Fitting an antibody to the helices of a DUF2294 protein

How can an antibody grip a largely helical surface where oily leucines lie among glutamines and charged side chains? It must cover the nonpolar patches without stranding polar groups away from water. The target here is a DUF2294 domain-containing protein from Oscillatoriales. Every structure and binding effect below is computed, not measured.

Target sequence: MATLTIQDALTARIKTLYQQQFNHQIHQIIYHSFGNNLIILIENVTTKPEQLLVQFEVQELTREVRTIFDHLIQPQIKLLIEETISTTIIDFLYDTSIQTGRTGIIAIFEPILKESSNNSENINNASAYF

Starting antibody Fv: VH: EVQLQQSGAELVKPGASVKLSCTASGFTLTVFFIHWVKQRPEQGLEWIGRILPLQDFIKYDPKFQGKATITADTSSNTAYLQLSSLTSEDTAVYYCARTLVKPYWGQGTTLTVSS VL: DIVLTQSQKFMSTSVGDRVSVTCKASQNLDDHLAWYQQKPGQSPKALIYSAKFRYSGVPDRFTGSGSGTDFTLTISNVQSEDLAEYFCQQQYSMTTTFGGGTKLEIK

Numbering runs sequentially along each chain. Antibody residues are marked heavy or light; all others belong to the target. Each step alters the working design, the best so far.

Problem: What do heavy V31T and F33W, both in CDR-H1, achieve?

Solution: Predicted binding is essentially unchanged, so the working design stays. The tryptophan keeps the contact with Q21 and adds a hydrogen bond to it. The threonine, however, only grazes P75 and loses the valine's backbone hydrogen bond to Q76. Gain and loss may cancel.

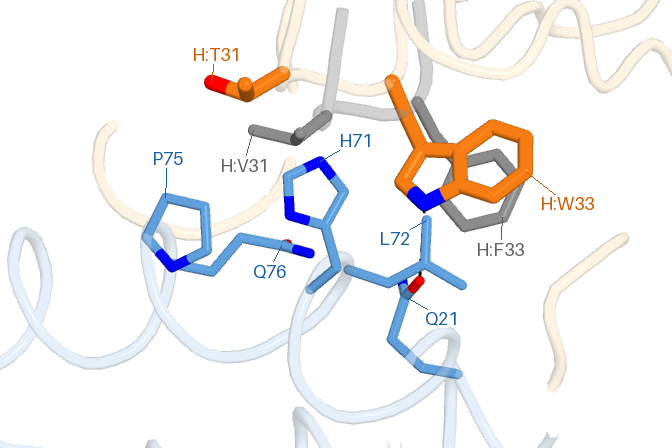
Heavy V31T and F33W near Q21, P75 and Q76, with old side chains gray, new ones orange and target residues blue. These views use one predicted model apiece and draw its polar contacts as dashes; the text follows the consensus of the predictions, so the two can differ.

Problem: How does the design fare with heavy F33Y, heavy Y104F in CDR-H3 and light F53L in CDR-L2?

Solution: It comes out far behind in the prediction, with no dependable binding arrangement. Light F53 had spread across L4, D8, A9 and A12, a patch leucine may cover poorly. Heavy F33 had met Q21, while heavy Y104 had no lasting contact. No single swap can be blamed.

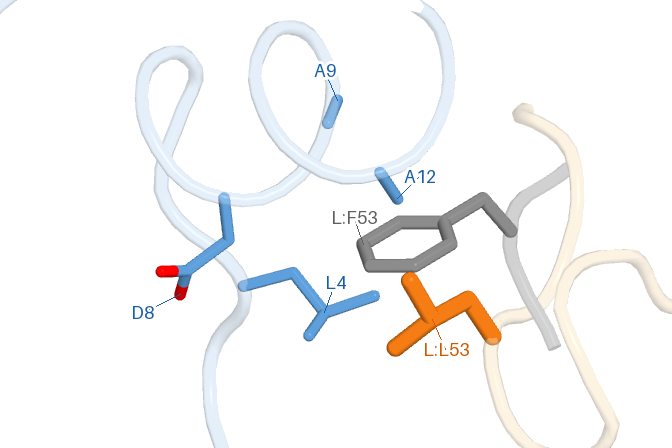
Light F53L beside L4, D8, A9 and A12.

Problem: What follows from light Q91S and Y92N in CDR-L3?

Solution: The pair is predicted to weaken binding greatly. Light Q91 had brushed T16 and Q20, and light Y92 had rested against Q19 with a backbone hydrogen bond. Shrinking both may remove too much support, though the new complex is too uncertain to tell.

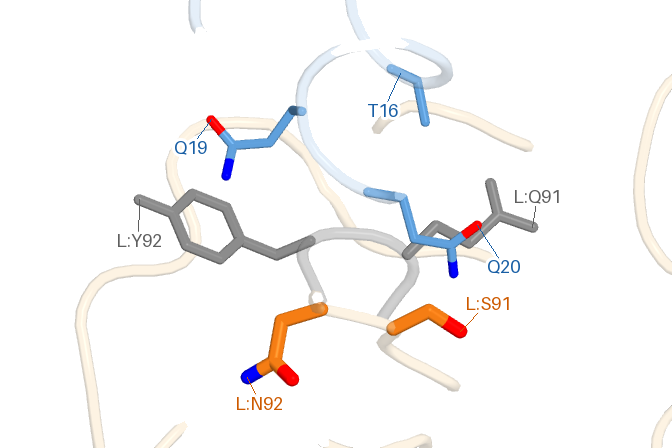
Light Q91S and Y92N near T16, Q19 and Q20, with the variant overlaid on the earlier pose.

Problem: What happens with heavy F33L and, in CDR-L1, light D31I?

Solution: This variant falls far behind in the prediction and cannot be placed reliably. It gives up the ring against Q21 and turns an aspartate that skimmed A12 into a greasy side chain. Either could be costly.

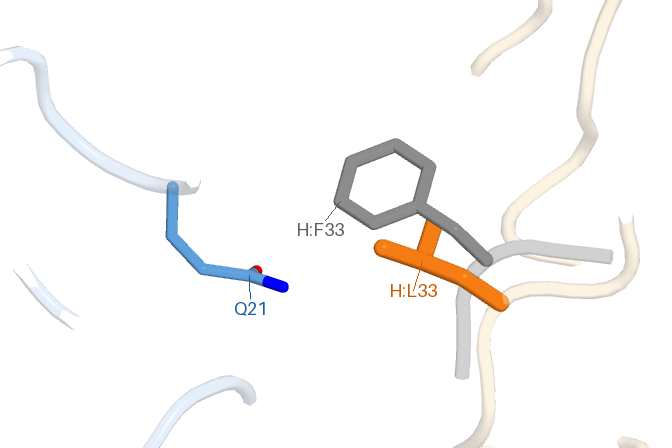
Heavy F33L beside Q21, with the variant overlaid on the earlier pose.

Problem: Consider light Y49K in the framework and light Y55F in CDR-L2: how does binding respond?

Solution: Expected binding drops sharply, and no trustworthy complex emerges. Light Y49 had leaned on R13, which light Y55 just reached. A ring suits arginine's flat charged tip, whereas lysine would plausibly repel it.

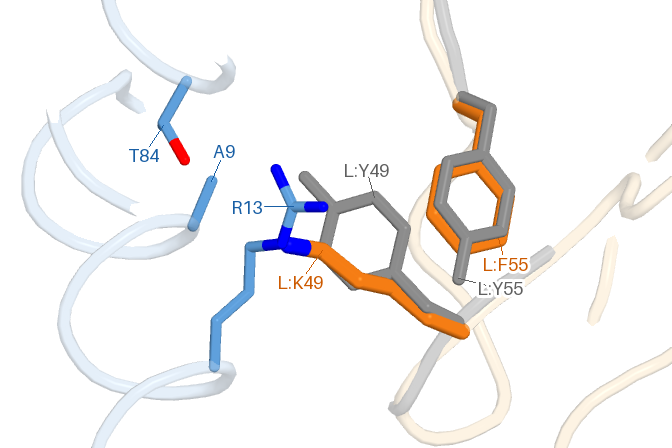
Light Y49K and Y55F near A9, R13 and T84, with the variant overlaid on the earlier pose.

Problem: What comes of heavy L100V in CDR-H3 with light S93N in CDR-L3?

Solution: The prediction puts this pair far behind, leaving the docking unresolved. Heavy L100 had reached L17 and Q20, perhaps too far for valine. Light S93 had made a backbone hydrogen bond to Q20, which asparagine might disturb.

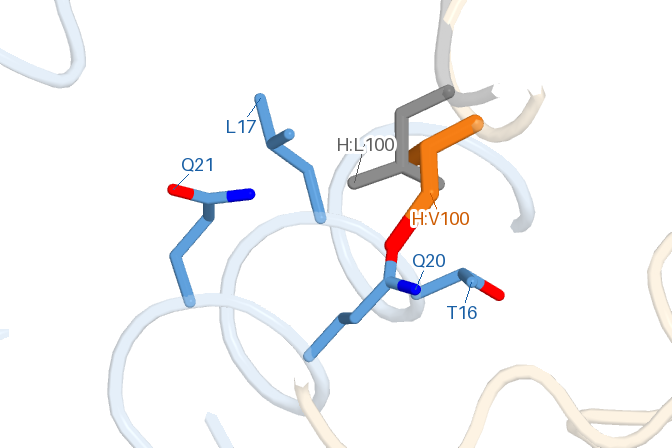
Heavy L100V near T16, L17, Q20 and Q21.

Problem: How do heavy L100Y and V101H, neighbors in CDR-H3, compare?

Solution: They are predicted to weaken binding. The tyrosine keeps L17 but trades Q20 for Q76. The histidine retains Q76 and L80 but loses L79 and the backbone hydrogen bond to R13, while light S93 loses its bond to Q20. Rings may fit awkwardly among these leucines.

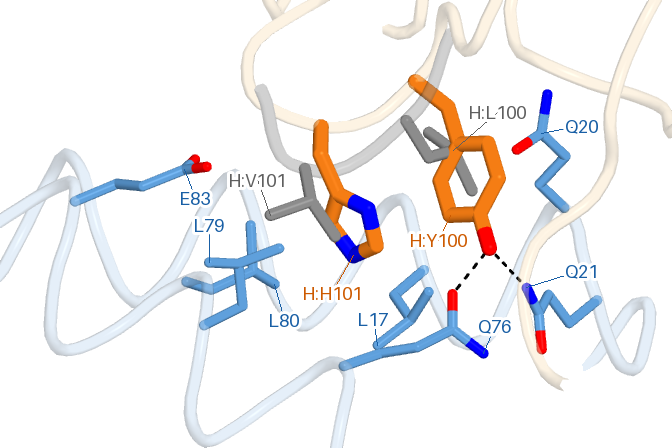
Heavy L100Y and V101H near L17, Q20, Q76, L79 and L80.

Problem: What is the effect of light Y55R and Y92F?

Solution: The result is about level in the prediction, and neither swap is kept. The arginine forms a salt bridge with E83 but sits near the like-charged R13, possibly offsetting the gain. Phenylalanine preserves the Q19 contacts, so they need no tyrosine hydroxyl. Elsewhere, light M94 meets Q21 and light D30 loses its hydrogen bond to Q25.

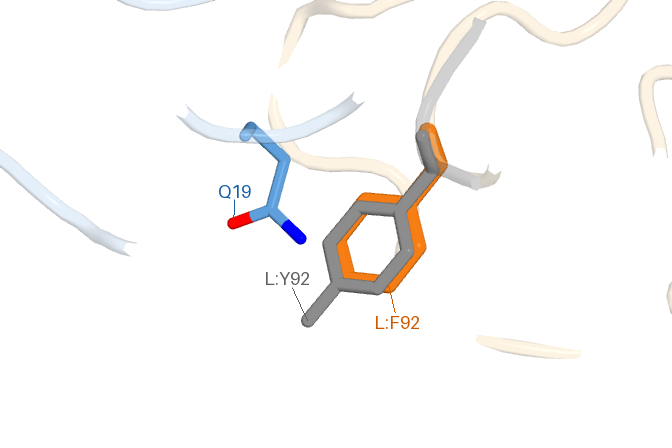
Light Y92F beside Q19.

Problem: Where do heavy F32L in CDR-H1 and light H32F in CDR-L1 leave the design?

Solution: It comes out ahead in the prediction, and both swaps enter the working design. Light F32 covers K15, T16 and Q19 without histidine's hydrogen bond to T16; their carbon-rich portions may welcome a nonpolar ring. Heavy L32 keeps L79 but releases Q76. Heavy L100 takes over Q76 and L80 from heavy V101, and heavy F57 reaches L72, so the benefit could be distributed.

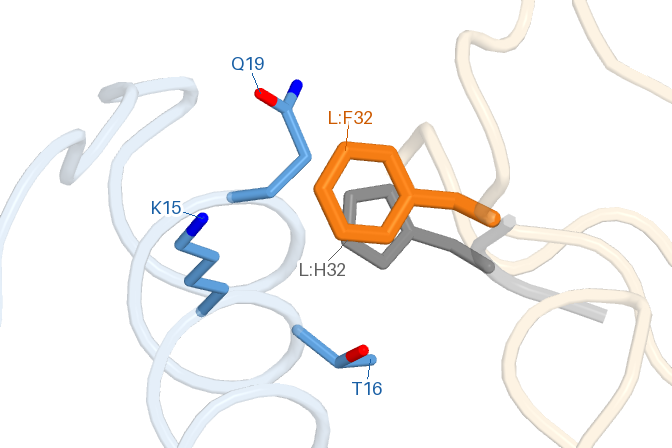
Light H32F against K15, T16 and Q19.

Problem: What about heavy L100M with light S50F in CDR-L2?

Solution: Modelled binding is much weaker. Methionine touches L17 instead of Q76 and L80. The phenylalanine presses on A12, which serine only skimmed along with T16, and light K52 loses L4. The added bulk may lift this loop.

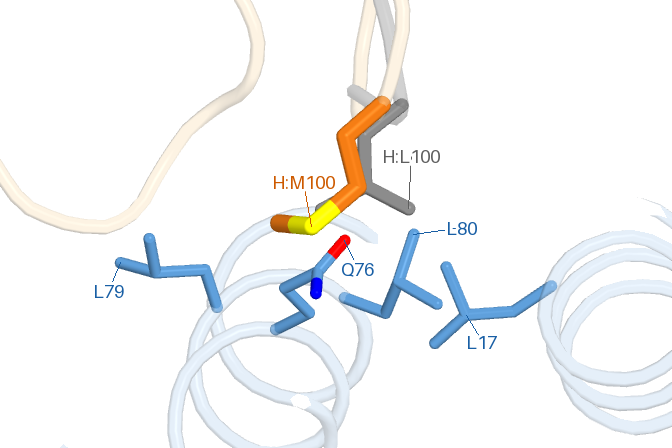
Heavy L100M near L17, Q76, L79 and L80.

Problem: How does the interface respond to light S50D and S93P?

Solution: The variant lands far behind in the prediction, without a credible placement. Aspartate may bury a charge near A12 and T16. Proline, which constrains the backbone and lacks an amide hydrogen, could disrupt the bond light S93 made to Q20.

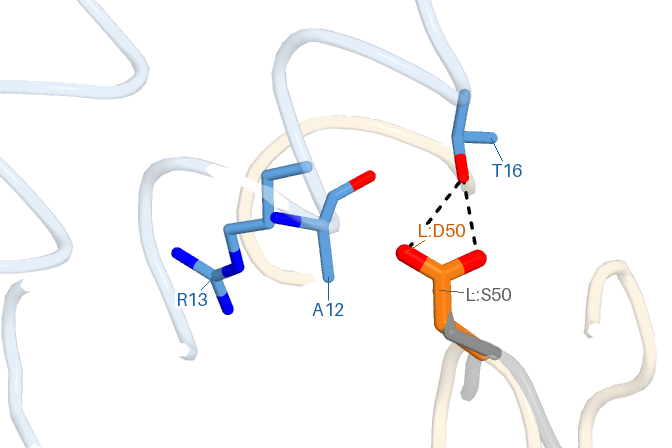
Light S50D near A12, R13 and T16.

Problem: What do heavy Q55Y in CDR-H2 and light Q91E do together?

Solution: They are predicted to strengthen binding, and both are carried forward. Heavy Q55 scarcely reached H71, but tyrosine lies across I68 and L72, a natural match for a ring. Light E91 settles against T16. Heavy V31 gains L72, while heavy F57 leaves it and heavy L100 releases Q76 and L80. Each swap's share is unknown.

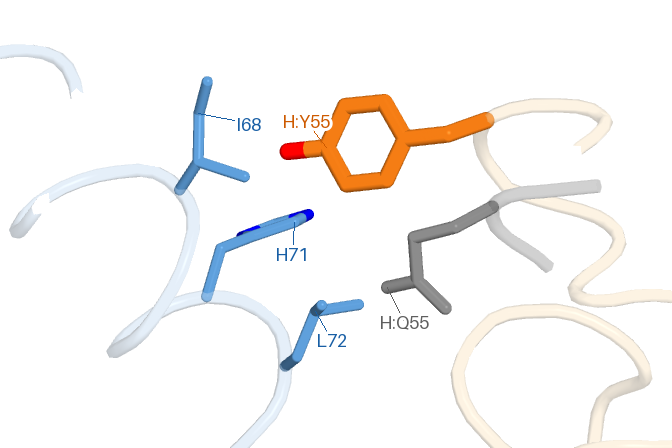
Heavy Q55Y beside I68, H71 and L72.

Problem: What results from light S50A, Y92N and M94E?

Solution: This combination comes out ahead in the prediction and becomes the working design. Light E94 replaces methionine's contacts at Q20 and Q21 with a hydrogen bond between its backbone and Q20's. Light N92 keeps the Q19 contacts, so its earlier poor showing may reflect its partner swap or surroundings. Alanine gives up a hydrogen bond that serine had regained with T16, and heavy V101 gains E83. The contacts alone do not explain the improvement.

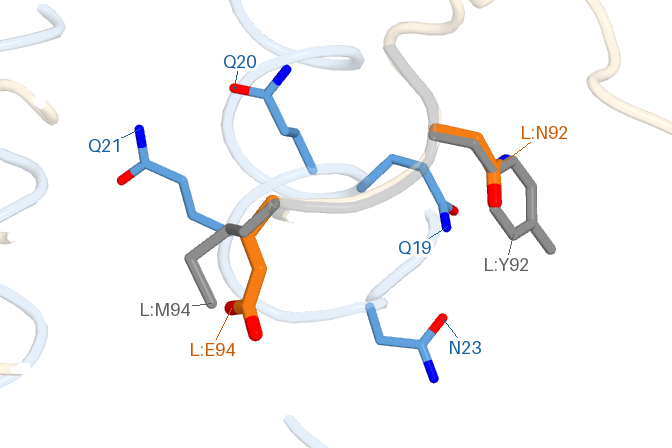
Light Y92N and M94E near Q19, Q20, Q21 and N23.

Problem: How do light D30N in CDR-L1 and light E91R play out?

Solution: Predicted binding weakens greatly. The antibody shifts, and the swapped positions lose their holds on Q25 and T16 respectively. Light Y49 also loses a hydrogen bond to R13, and light N92 no longer rests on Q19. Both swaps make the binder more positive, which may suit a helix bearing R13 and K15 poorly.

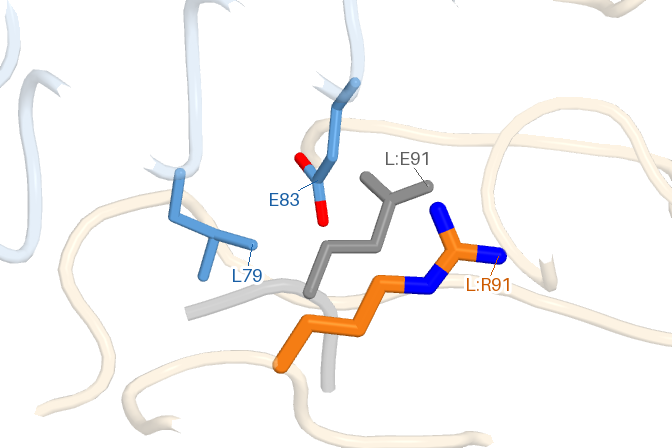
Light E91R with L79 and E83, the old binder overlaid on the new pose.

Problem: What changes with heavy Y55S and V101M?

Solution: The design comes out behind in the prediction. Serine loses the tyrosine's contacts with I68 and L72 and its hydrogen bond to H71. Methionine keeps L79 and E83 but not L80. Heavy L100 moves from L17 to Q76 and L80, apparently without compensating.

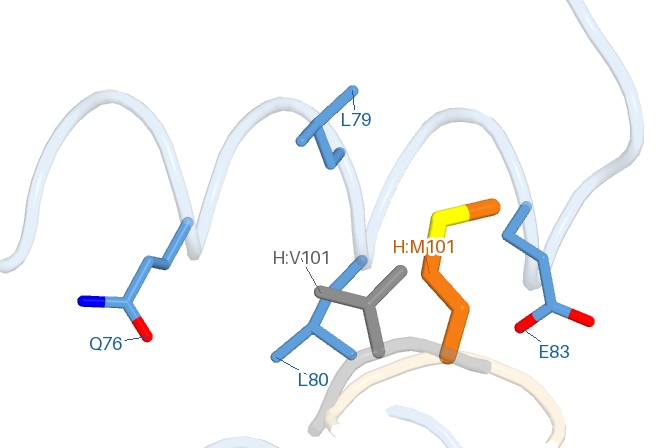
Heavy V101M near Q76, L79, L80 and E83.

Problem: What is the outcome of heavy F33L with light F53K?

Solution: A large loss of binding is predicted. Leucine only brushes Q20 and Q21, and lysine retains D8 and A12 but abandons L4 and A9. Light K52 also leaves L4. Despite a new salt bridge from heavy R98 to E83, the broad rings seem hard to replace.

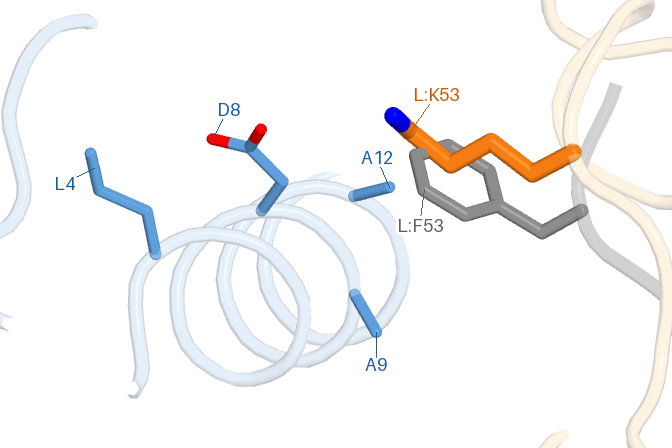
Light F53K beside L4, D8, A9 and A12.

The best design overall carries heavy F32L and Q55Y with light H32F, S50A, Q91E, Y92N and M94E. Its modelled interface is confident, and it comes out far ahead of the start in the prediction.

Final sequence: VH: EVQLQQSGAELVKPGASVKLSCTASGFTLTVLFIHWVKQRPEQGLEWIGRILPLYDFIKYDPKFQGKATITADTSSNTAYLQLSSLTSEDTAVYYCARTLVKPYWGQGTTLTVSS VL: DIVLTQSQKFMSTSVGDRVSVTCKASQNLDDFLAWYQQKPGQSPKALIYAAKFRYSGVPDRFTGSGSGTDFTLTISNVQSEDLAEYFCQQENSETTTFGGGTKLEIK

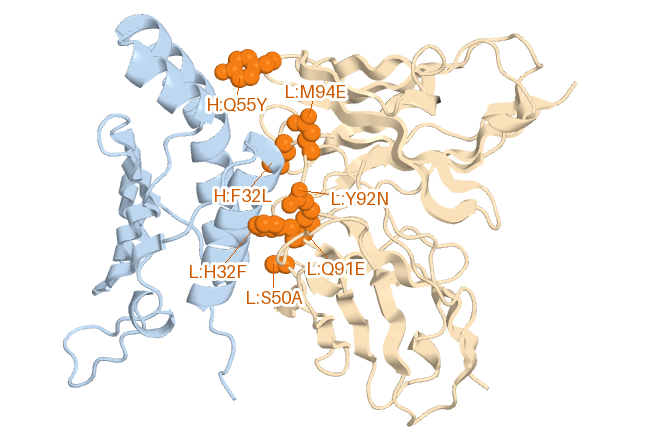
The final complex, with the target pale blue, the binder pale orange and side chains that differ from the start as orange spheres.

What does this target want? Because swaps came in groups, individual preferences are inferences. The predictions favor rings over its helical faces: light F53 on L4, D8, A9 and A12, light Y49 on R13, light F32 on K15, T16 and Q19, heavy F33 on Q21, and heavy Y55 on I68, H71 and L72. They favor branched aliphatic side chains at heavy V31, L32, L100 and V101, facing L17 and the stretch from L72 to E83. Polar anchoring comes from light D30 at Q25 and the backbones of light N92 and E94 at Q19 and Q20, with light E91 against T16 and a small, neutral residue at light 50.

The predictions disfavor variants that remove those rings, reshape heavy L100 or V101, put bulk or charge at light 50, or introduce positive charge at light 49, 53 or 91.